# Fitting a minibinder to a transposase surface

How can one small protein satisfy exposed backbone, greasy side chains and positive charges all at once? That is the problem posed by this site on an IS200/IS605 family transposase from Longimonas sp., where a patch of β-strands lies among helices and loops bearing arginine and histidine.

The target sequence, which may be one domain of the protein: MPYTRLYYHIVTATYRRYPLITARVEPLLYDALRAKTESVSGRLVRIGGIADHVHLVVALPATLSVAQFTQAAKSGSCYRVRQAMGQDAFRWQSGYGAFTVSPRHMDPLLDYVARQKERHATNRLWTRCEAISEP

The starting binder, a 65-residue minibinder: ERKRLRTFAVSHGGMTVVLTKDDDGFTLEDFLEFLKDMQENLGDPDFDEEIREIIAEVEAAIAAQ

The predicted pose of the binder on its target:
């Protein structure tokens, strides 16, 4: 098996950026995303986000495109949340952004993803218009 | 047509951006917002430099629409 270290940072948003990833939704959604990553022999390095989007940092096998993975992960996670909480409980926006990540950039990236939750911890408001980023 | 575009790909320093298939999908403007948030909050000058270069390309793509 060839040695590959293919790291991706994937960003995907909720439908219309509505704050659908509530405290009740988040563990179901994140667990489903982790399970999909593992099911395709990937490794979930970090997951984080706020109520209107998710950052995934994953290692994927060279034989799987980011597009194929992301579609499967979004479809499976949406299904899992809806199965547990009802058909109106969750919907992804179509599409995503994705970046390749060099190993030297992994530590600052992982810190950035982790800090998104801490930056919003006292607020727990997680709308796309809240202090995700500050001047 | 630009809006039926299924992929916008930008590659700089190994970074690739993929965009959606429809007008209501994740847009270049959405992506720009996330890139700028990363730039302001990464705290790593070398990584910030790479992000700035991608931001410039995405901004140029938006202007060309």
């Amino acid at each position: 098996m060839p040695y590959t270290r293919l790291y991706y940072h994937i960003v995907t948003a909720t439908y219309r950026r509505y704050p659908l990833i509530t405290a009740r939704v988040e563990p179901l959604l994140y667990d489903a995303l982790r399970a999909k990553t593992e099911s395709v022999s990937g490794r979930l390095v970090r997951i984080g986000g706020i109520a209107d989007h998710v950052h995934l940092v994953v290692a994927l096998p060279a034989t799987l495109s980011v597009a194929q993975f992301t579609q499967a992960a979004k479809s499976g996670s949406c299904y899992r949340v809806r199965q547990a909480m009802g058909q109106d409980a969750f919907r992804w926006q179509s599409g995503y952004g994705a970046f390749t990540v060099s190993p030297r950039h992994m530590d600052p990236l992982l810190d950035y993803v982790a800090r998104q939750k801490e930056r919003h911890a006292t607020n727990r408001l997680w709308t796309r218009c809240e202090a995700i980023s500050e001047p | 047509e630009r809006k039926r575009l299924r992929t916008f790909a930008v590659s700089h320093g190994g970074m690739t951006v993929v965009l959606t298939k429809d007008d209501d999908g994740f847009t270049l403007e959405d992506f720009l917002e996330f890139l700028k948030d990363m730039q302001e909050n990464l705290g790593d000058p070398d990584f910030d430099e790479e992000i700035r270069e991608i931001i410039a390309e995405v901004e140029a793509a938006i202007a060309a629409q």

All structures and binding outcomes here are computed, and none is measured. Each design modifies the baseline, meaning the best binder so far, and is compared with it. Substitutions always refer to the binder.

## Helix 1 and the loop before it

The first design changes two residues in helix 1, through F31A and E33F. Binder F31 rests on target G97 and F99, while E33 forms a salt bridge with target R17. The predicted outcome for binding is essentially no change, so the baseline stays. Neither new residue holds a steady contact, but binder T20 gains a backbone hydrogen bond with target Y96, and T16 meets target T100. These strand contacts may offset the losses.

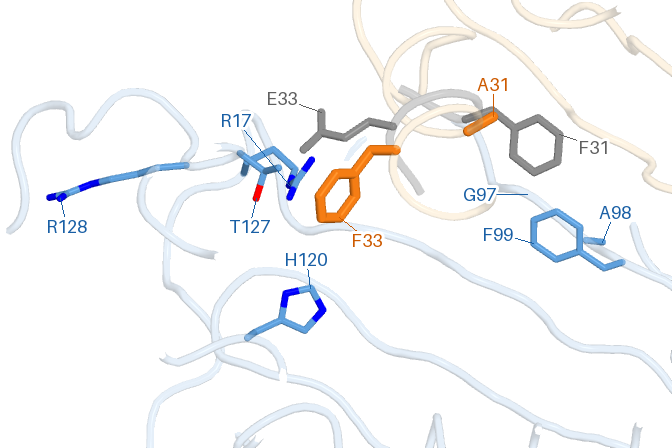
F31A and E33F near target R17, G97 and F99, with old side chains in gray, new ones in orange and target residues in blue. Throughout, dashed lines are the polar contacts of just the one model drawn; a bond that most other predictions lack is treated as absent in the text.

Next come F26N and D46S. Binder F26, in a loop, lies across target A13, G95, Y96 and G97 and shares a backbone hydrogen bond with S94. Binder D46 only grazes target R104 and H105. With these substitutions, the baseline is predicted to remain the better binder. The variant has no reliable modelled placement. Trading a buried-looking greasy contact for a small polar amide is a plausible cause, though the lost acid may contribute.

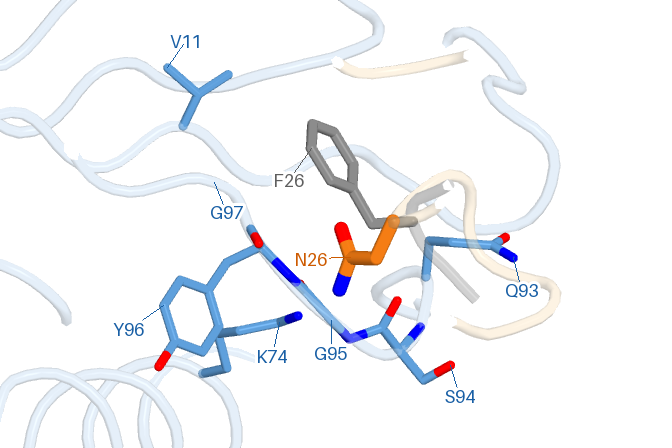
F26N near target S94, G95, Y96 and G97, with the variant laid onto the earlier design's pose.

E33K reverses the charge of the binder glutamate that pairs with target R17. It is predicted to be about binding-neutral and is not kept. The lysine finds no lasting partner. This salt bridge therefore looks dispensable, perhaps because water competes well for exposed charges.

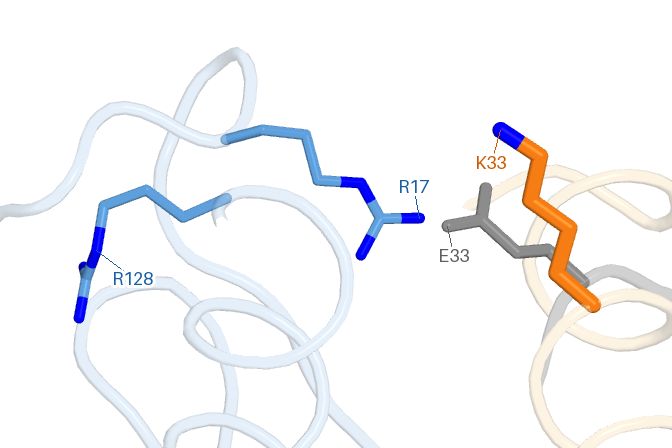
E33K with target R17 and R128.

## Contacts along the target's helices

This design combines L19I, D46E and F47Y. Binder L19 brushes target Y96, D46 barely reaches target R104 and H105, and F47 sits against target H105, P108 and L109. The set seems to help predicted binding and becomes the baseline. I19 and Y47 keep their predecessors' contacts, while E46 now packs against target R104 and forms a salt bridge with it. Glutamate's extra methylene probably supplies the reach, although the gain belongs to the three substitutions together.

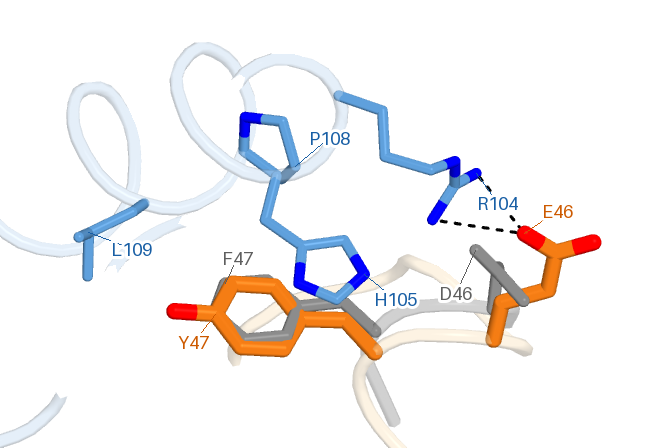
D46E and F47Y with target R104, H105, P108 and L109.

Now N41D is made. Binder N41, in helix 1, packs against target Y112 and R119 and has a backbone hydrogen bond to R115. The predicted outcome is a decline in binding. D41 forms salt bridges with target R115 and R119, but it also sits near the like charge of target D111. Binder L42, D44 and Y47 each lose some packing on the target helix. Repulsion and disturbed packing may outweigh the new ion pairs.

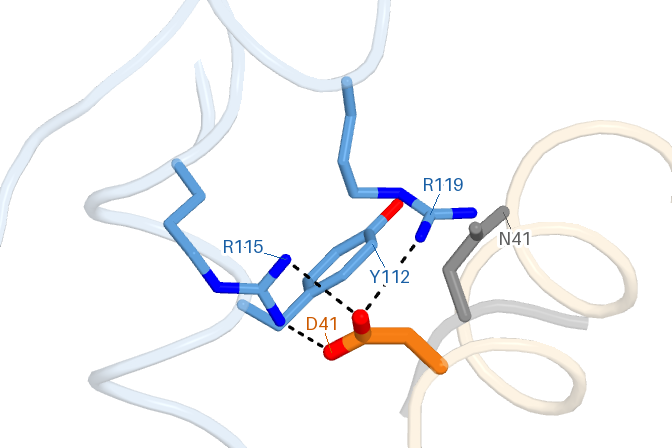
N41D with target Y112, R115 and R119.

F26Y and E46L follow. Binder F26 covers target A13, G95 and Y96 and bonds to the S94 backbone, and E46 pairs with target R104. If both go ahead, the baseline is expected to be by far the better binder. The model cannot place the variant with confidence. The added hydroxyl may fit poorly, and leucine cannot form the salt bridge, but the two effects cannot be separated.

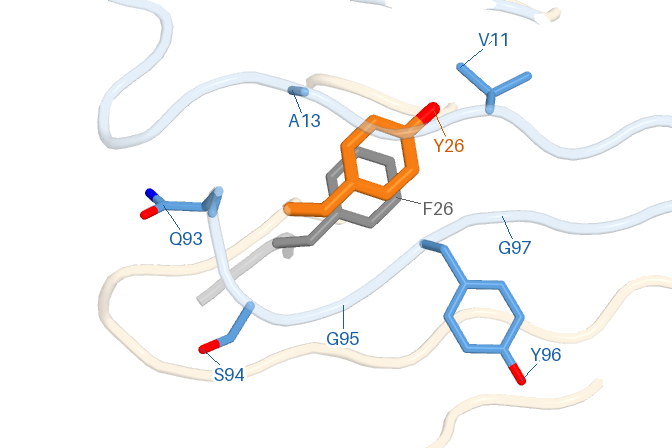
F26Y with target A13, S94, G95 and Y96.

N41A strips the amide from the binder residue beside target Y112, R115 and R119. It is a predicted loss for binding. Alanine still touches target Y112 and R119, but the bond to R115 is gone, and binder D44 and Y47 lose contact with target P108 and L109, respectively. New polar links from binder D37 and E40 to target R119 do not make up for it. Since aspartate also falls short, a neutral amide seems to suit this position.

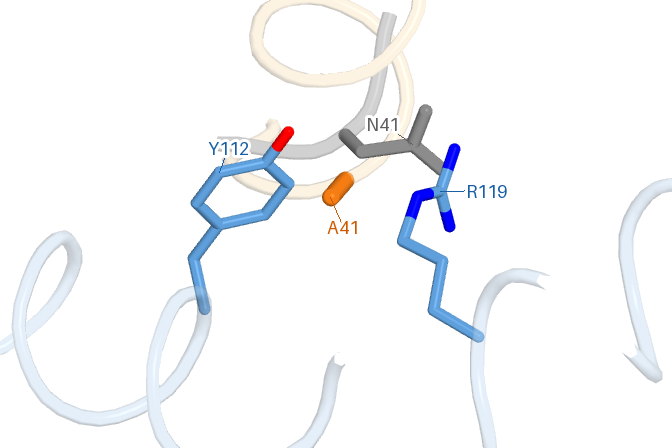
N41A with target Y112 and R119.

## Around target F99 and Y112

G14R, M15I and L35I arrive together. Binder G14 lightly touches target T100, M15 skims target F99, T100 and H105, and L35 packs against target F99. The combination appears to hurt binding in the prediction. R14 gains a backbone hydrogen bond to target T100 but brings positive charge close to target R104. The isoleucines keep roughly the old contacts, while binder M38, L42 and E46 lose packing. Charge repulsion is one candidate cause, and the stiffer β-branched side chains are another.

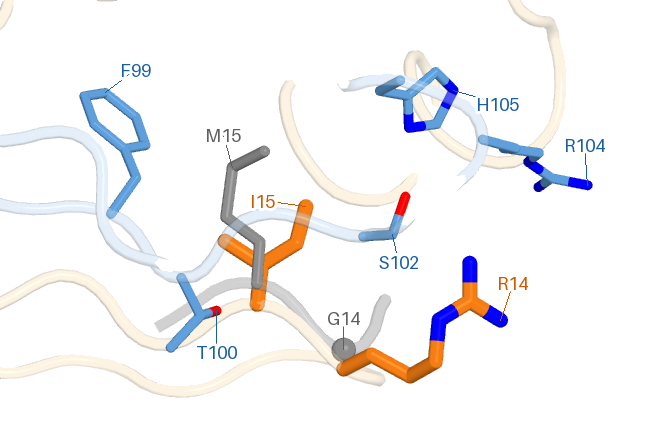
G14R and M15I with target F99, T100, R104 and H105.

The next design carries L42I and I51L. Binder L42 leans on target Y112, and I51 has only marginal contact with target F99. The computed outcome is an improvement in binding, and both substitutions are carried forward. I42 touches target P108 as well as Y112, whereas L51 makes no steady target contact. Moving a methyl branch may improve the fit at the interface or within the binder itself.

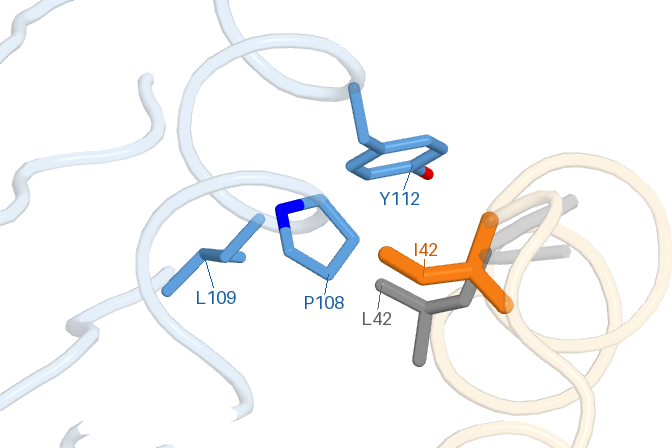
L42I with target P108, L109 and Y112.

E29A and M38Q both alter helix 1. Binder E29 has no regular target partner, while M38 nestles among target H9, F99 and Y112. With this pair, the baseline is predicted to be much the better binder. No dependable bound structure emerges. M38Q is the likelier cause, though it is not tested alone: glutamine has about methionine's length, but its amide would have to shed water to sit among these rings.

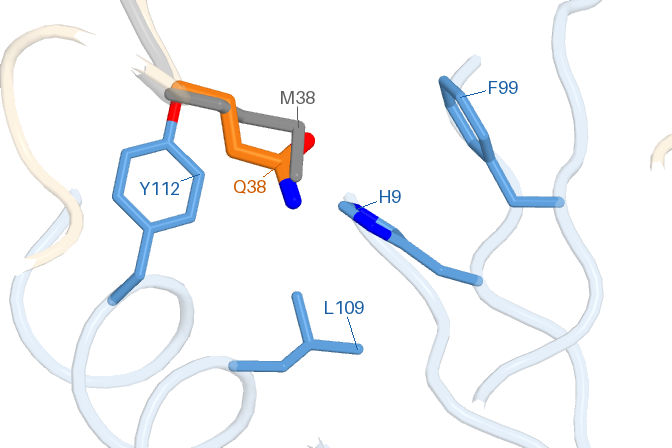
M38Q with target H9, F99, L109 and Y112.

## The binder's strands and their neighbours

Another design pairs A9T with D22N. Binder A9 has no steady contact with the target, and D22 hydrogen-bonds to target S94. The pair is roughly neutral for predicted binding, and the baseline is unchanged. T9 remains out of contact and N22 keeps the hydrogen bond, which apparently does not need a charge.

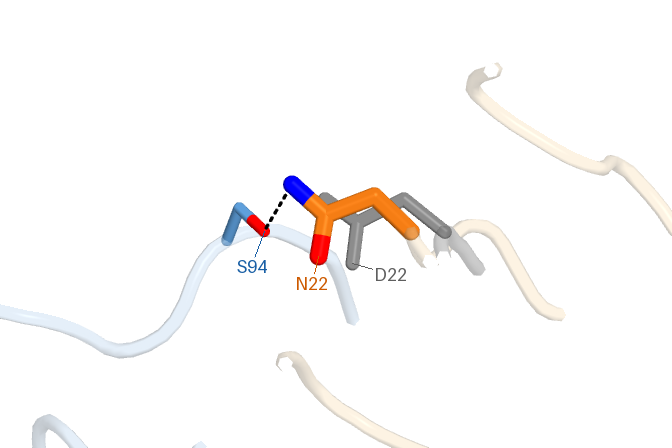
D22N with target S94.

V17L enlarges a residue in binder strand 2 that packs against target F99. It seems to help modelled binding and joins the baseline. Leucine touches the same ring, and binder F26 picks up contact with target T12. The extra carbon probably fills the space beside F99 more fully. Because this substitution comes alone, it can take the credit.

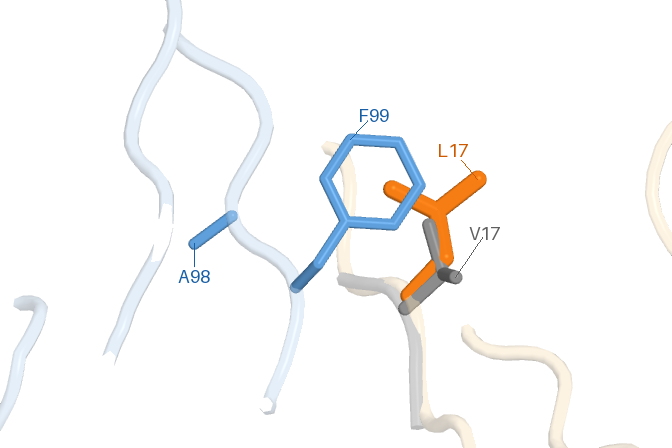
V17L with target A98 and F99.

G14L, D22E and E50T are made next. Binder G14 grazes target T100, D22 bonds to target S94, and E50 lies against target H105. The predicted result is a steep decline in binding. L14 gains contacts with target T100 and S102, and T50 still meets H105, but E22 loses its partner. Binder L17 also leaves target F99, and T20 loses its packing and backbone bond with target Y96. Changes at both ends of strand 2 may have pulled it out of position.

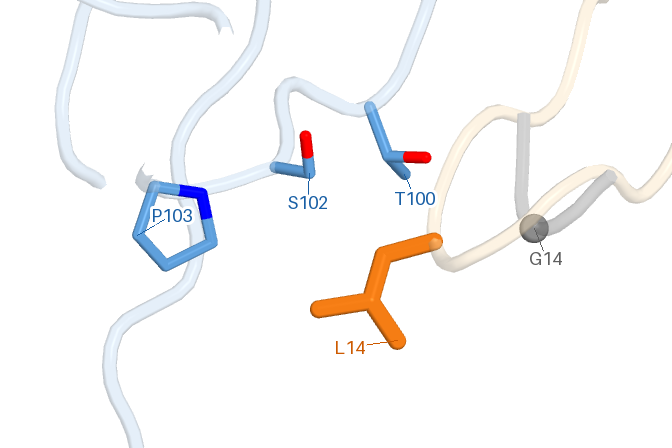
G14L with target T100, S102 and P103.

The following design makes F26I, D37L and E50D. Binder F26 spans target T12, A13, G95 and Y96 and bonds to the S94 backbone. Binder D37 hydrogen-bonds to target Y112 and pairs with R119, and E50 touches target H105. If these go ahead, the baseline is expected to bind far better than the variant. I26 touches only target Q93 and L37 has no steady partner, although D50 packs against and hydrogen-bonds to target H105. Losing the polar links of D37 could be costly, but no substitution is isolated.

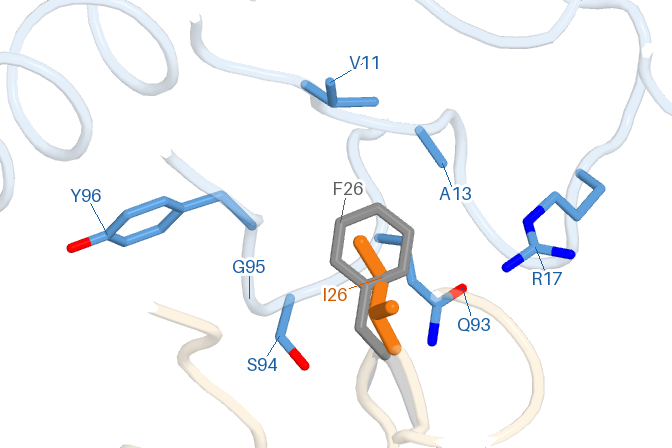
F26I with target A13, Q93, S94, G95 and Y96.

N41D returns on the current baseline, where binder N41 still touches target Y112 and R119 and bonds to R115. It is a large predicted loss for binding. The salt bridges with target R115 and R119 form again, while binder I42 loses target P108. The contacts do not explain the size of the drop, but every replacement of N41 has loosened nearby packing.

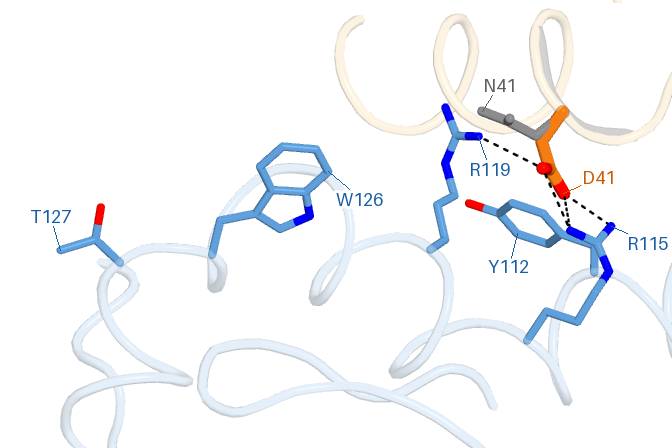
N41D with target Y112, R115 and R119.

T20V exchanges a hydroxyl for a methyl in strand 2, where binder T20 packs against target Y96 and shares a backbone hydrogen bond with it. The substitution appears to help predicted binding and is kept. V20 preserves both interactions and adds contact with target G95, though binder F26 loses target T12. Valine retains the β-branched shape that favors strands, and its nonpolar surface is probably easier to bury.

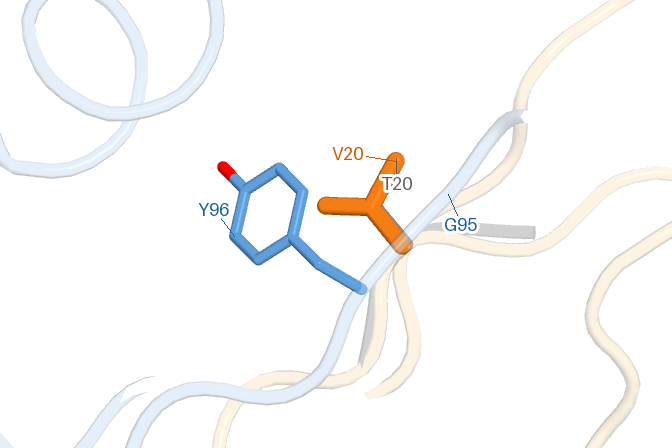
T20V with target G95 and Y96.

L5M and F26I are then combined. Binder L5 brushes target S94 and G95, while F26 rests on target A13, G95 and Y96. The predicted outcome is an improvement in binding, and both are kept. M5 barely meets target G95. I26 packs against target G95 and makes a backbone hydrogen bond with S94, while binder D30 gains a salt bridge with target R17 and V20 loses G95. An aromatic ring at position 26 thus seems unnecessary. The earlier drop with F26I may reflect its companion substitutions or the different baseline.

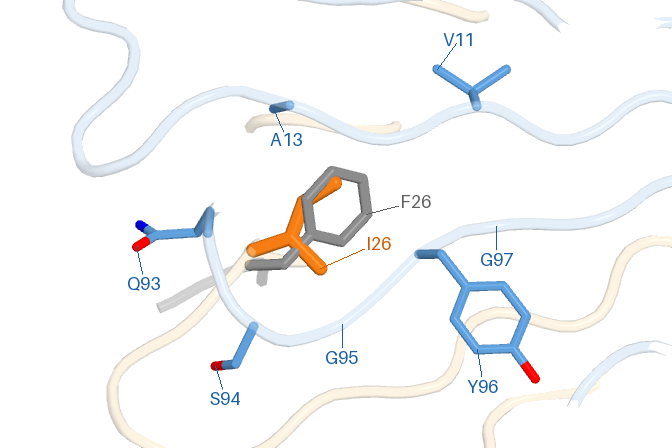
F26I with target A13, S94, G95 and Y96.

## What this target wants from a binder

The best design overall carries L5M, V17L, L19I, T20V, F26I, L42I, D46E, F47Y and I51L. Its modelled interface is confident, and it is predicted to bind far better than the starting design.

Its sequence: ERKRMRTFAVSHGGMTLVIVKDDDGITLEDFLEFLKDMQENIGDPEYDEELREIIAEVEAAIAAQ

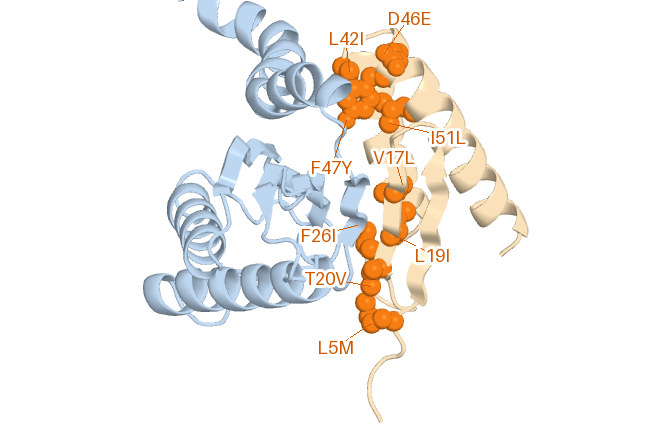
The whole final complex, with the target in pale blue, the binder in pale orange and side chains that differ from the start as orange spheres.

The predictions favor a binder that extends the target's sheet. Binder T16, V18 and V20 pair through the backbone with target T100, A98 and Y96, and I26 bonds to S94. Nonpolar side chains back up this pairing, with the clearest evidence for leucine at 17 and valine at 20. Binder M15, L17, F31, L35 and M38 gather around target F99, and F34 covers target V11, R17 and H53.

Along the target's helices, the predictions favor a neutral asparagine at binder position 41. The favored design also has aspartate at 37 and isoleucine at 42 against target Y112, tyrosine at 47 against H105, P108 and L109, and glutamate at 46 reaching R104. The charges at binder positions 22 and 33 look optional.

The clearest things to avoid are aspartate and alanine at 41. Designs with polar groups at 26 or 38, bulky residues at 14, or no acid at 37 or 46 also fare worse in the predictions, though always alongside other substitutions. On this surface, the predictions favor close nonpolar packing and intact strand pairing over simply adding salt bridges.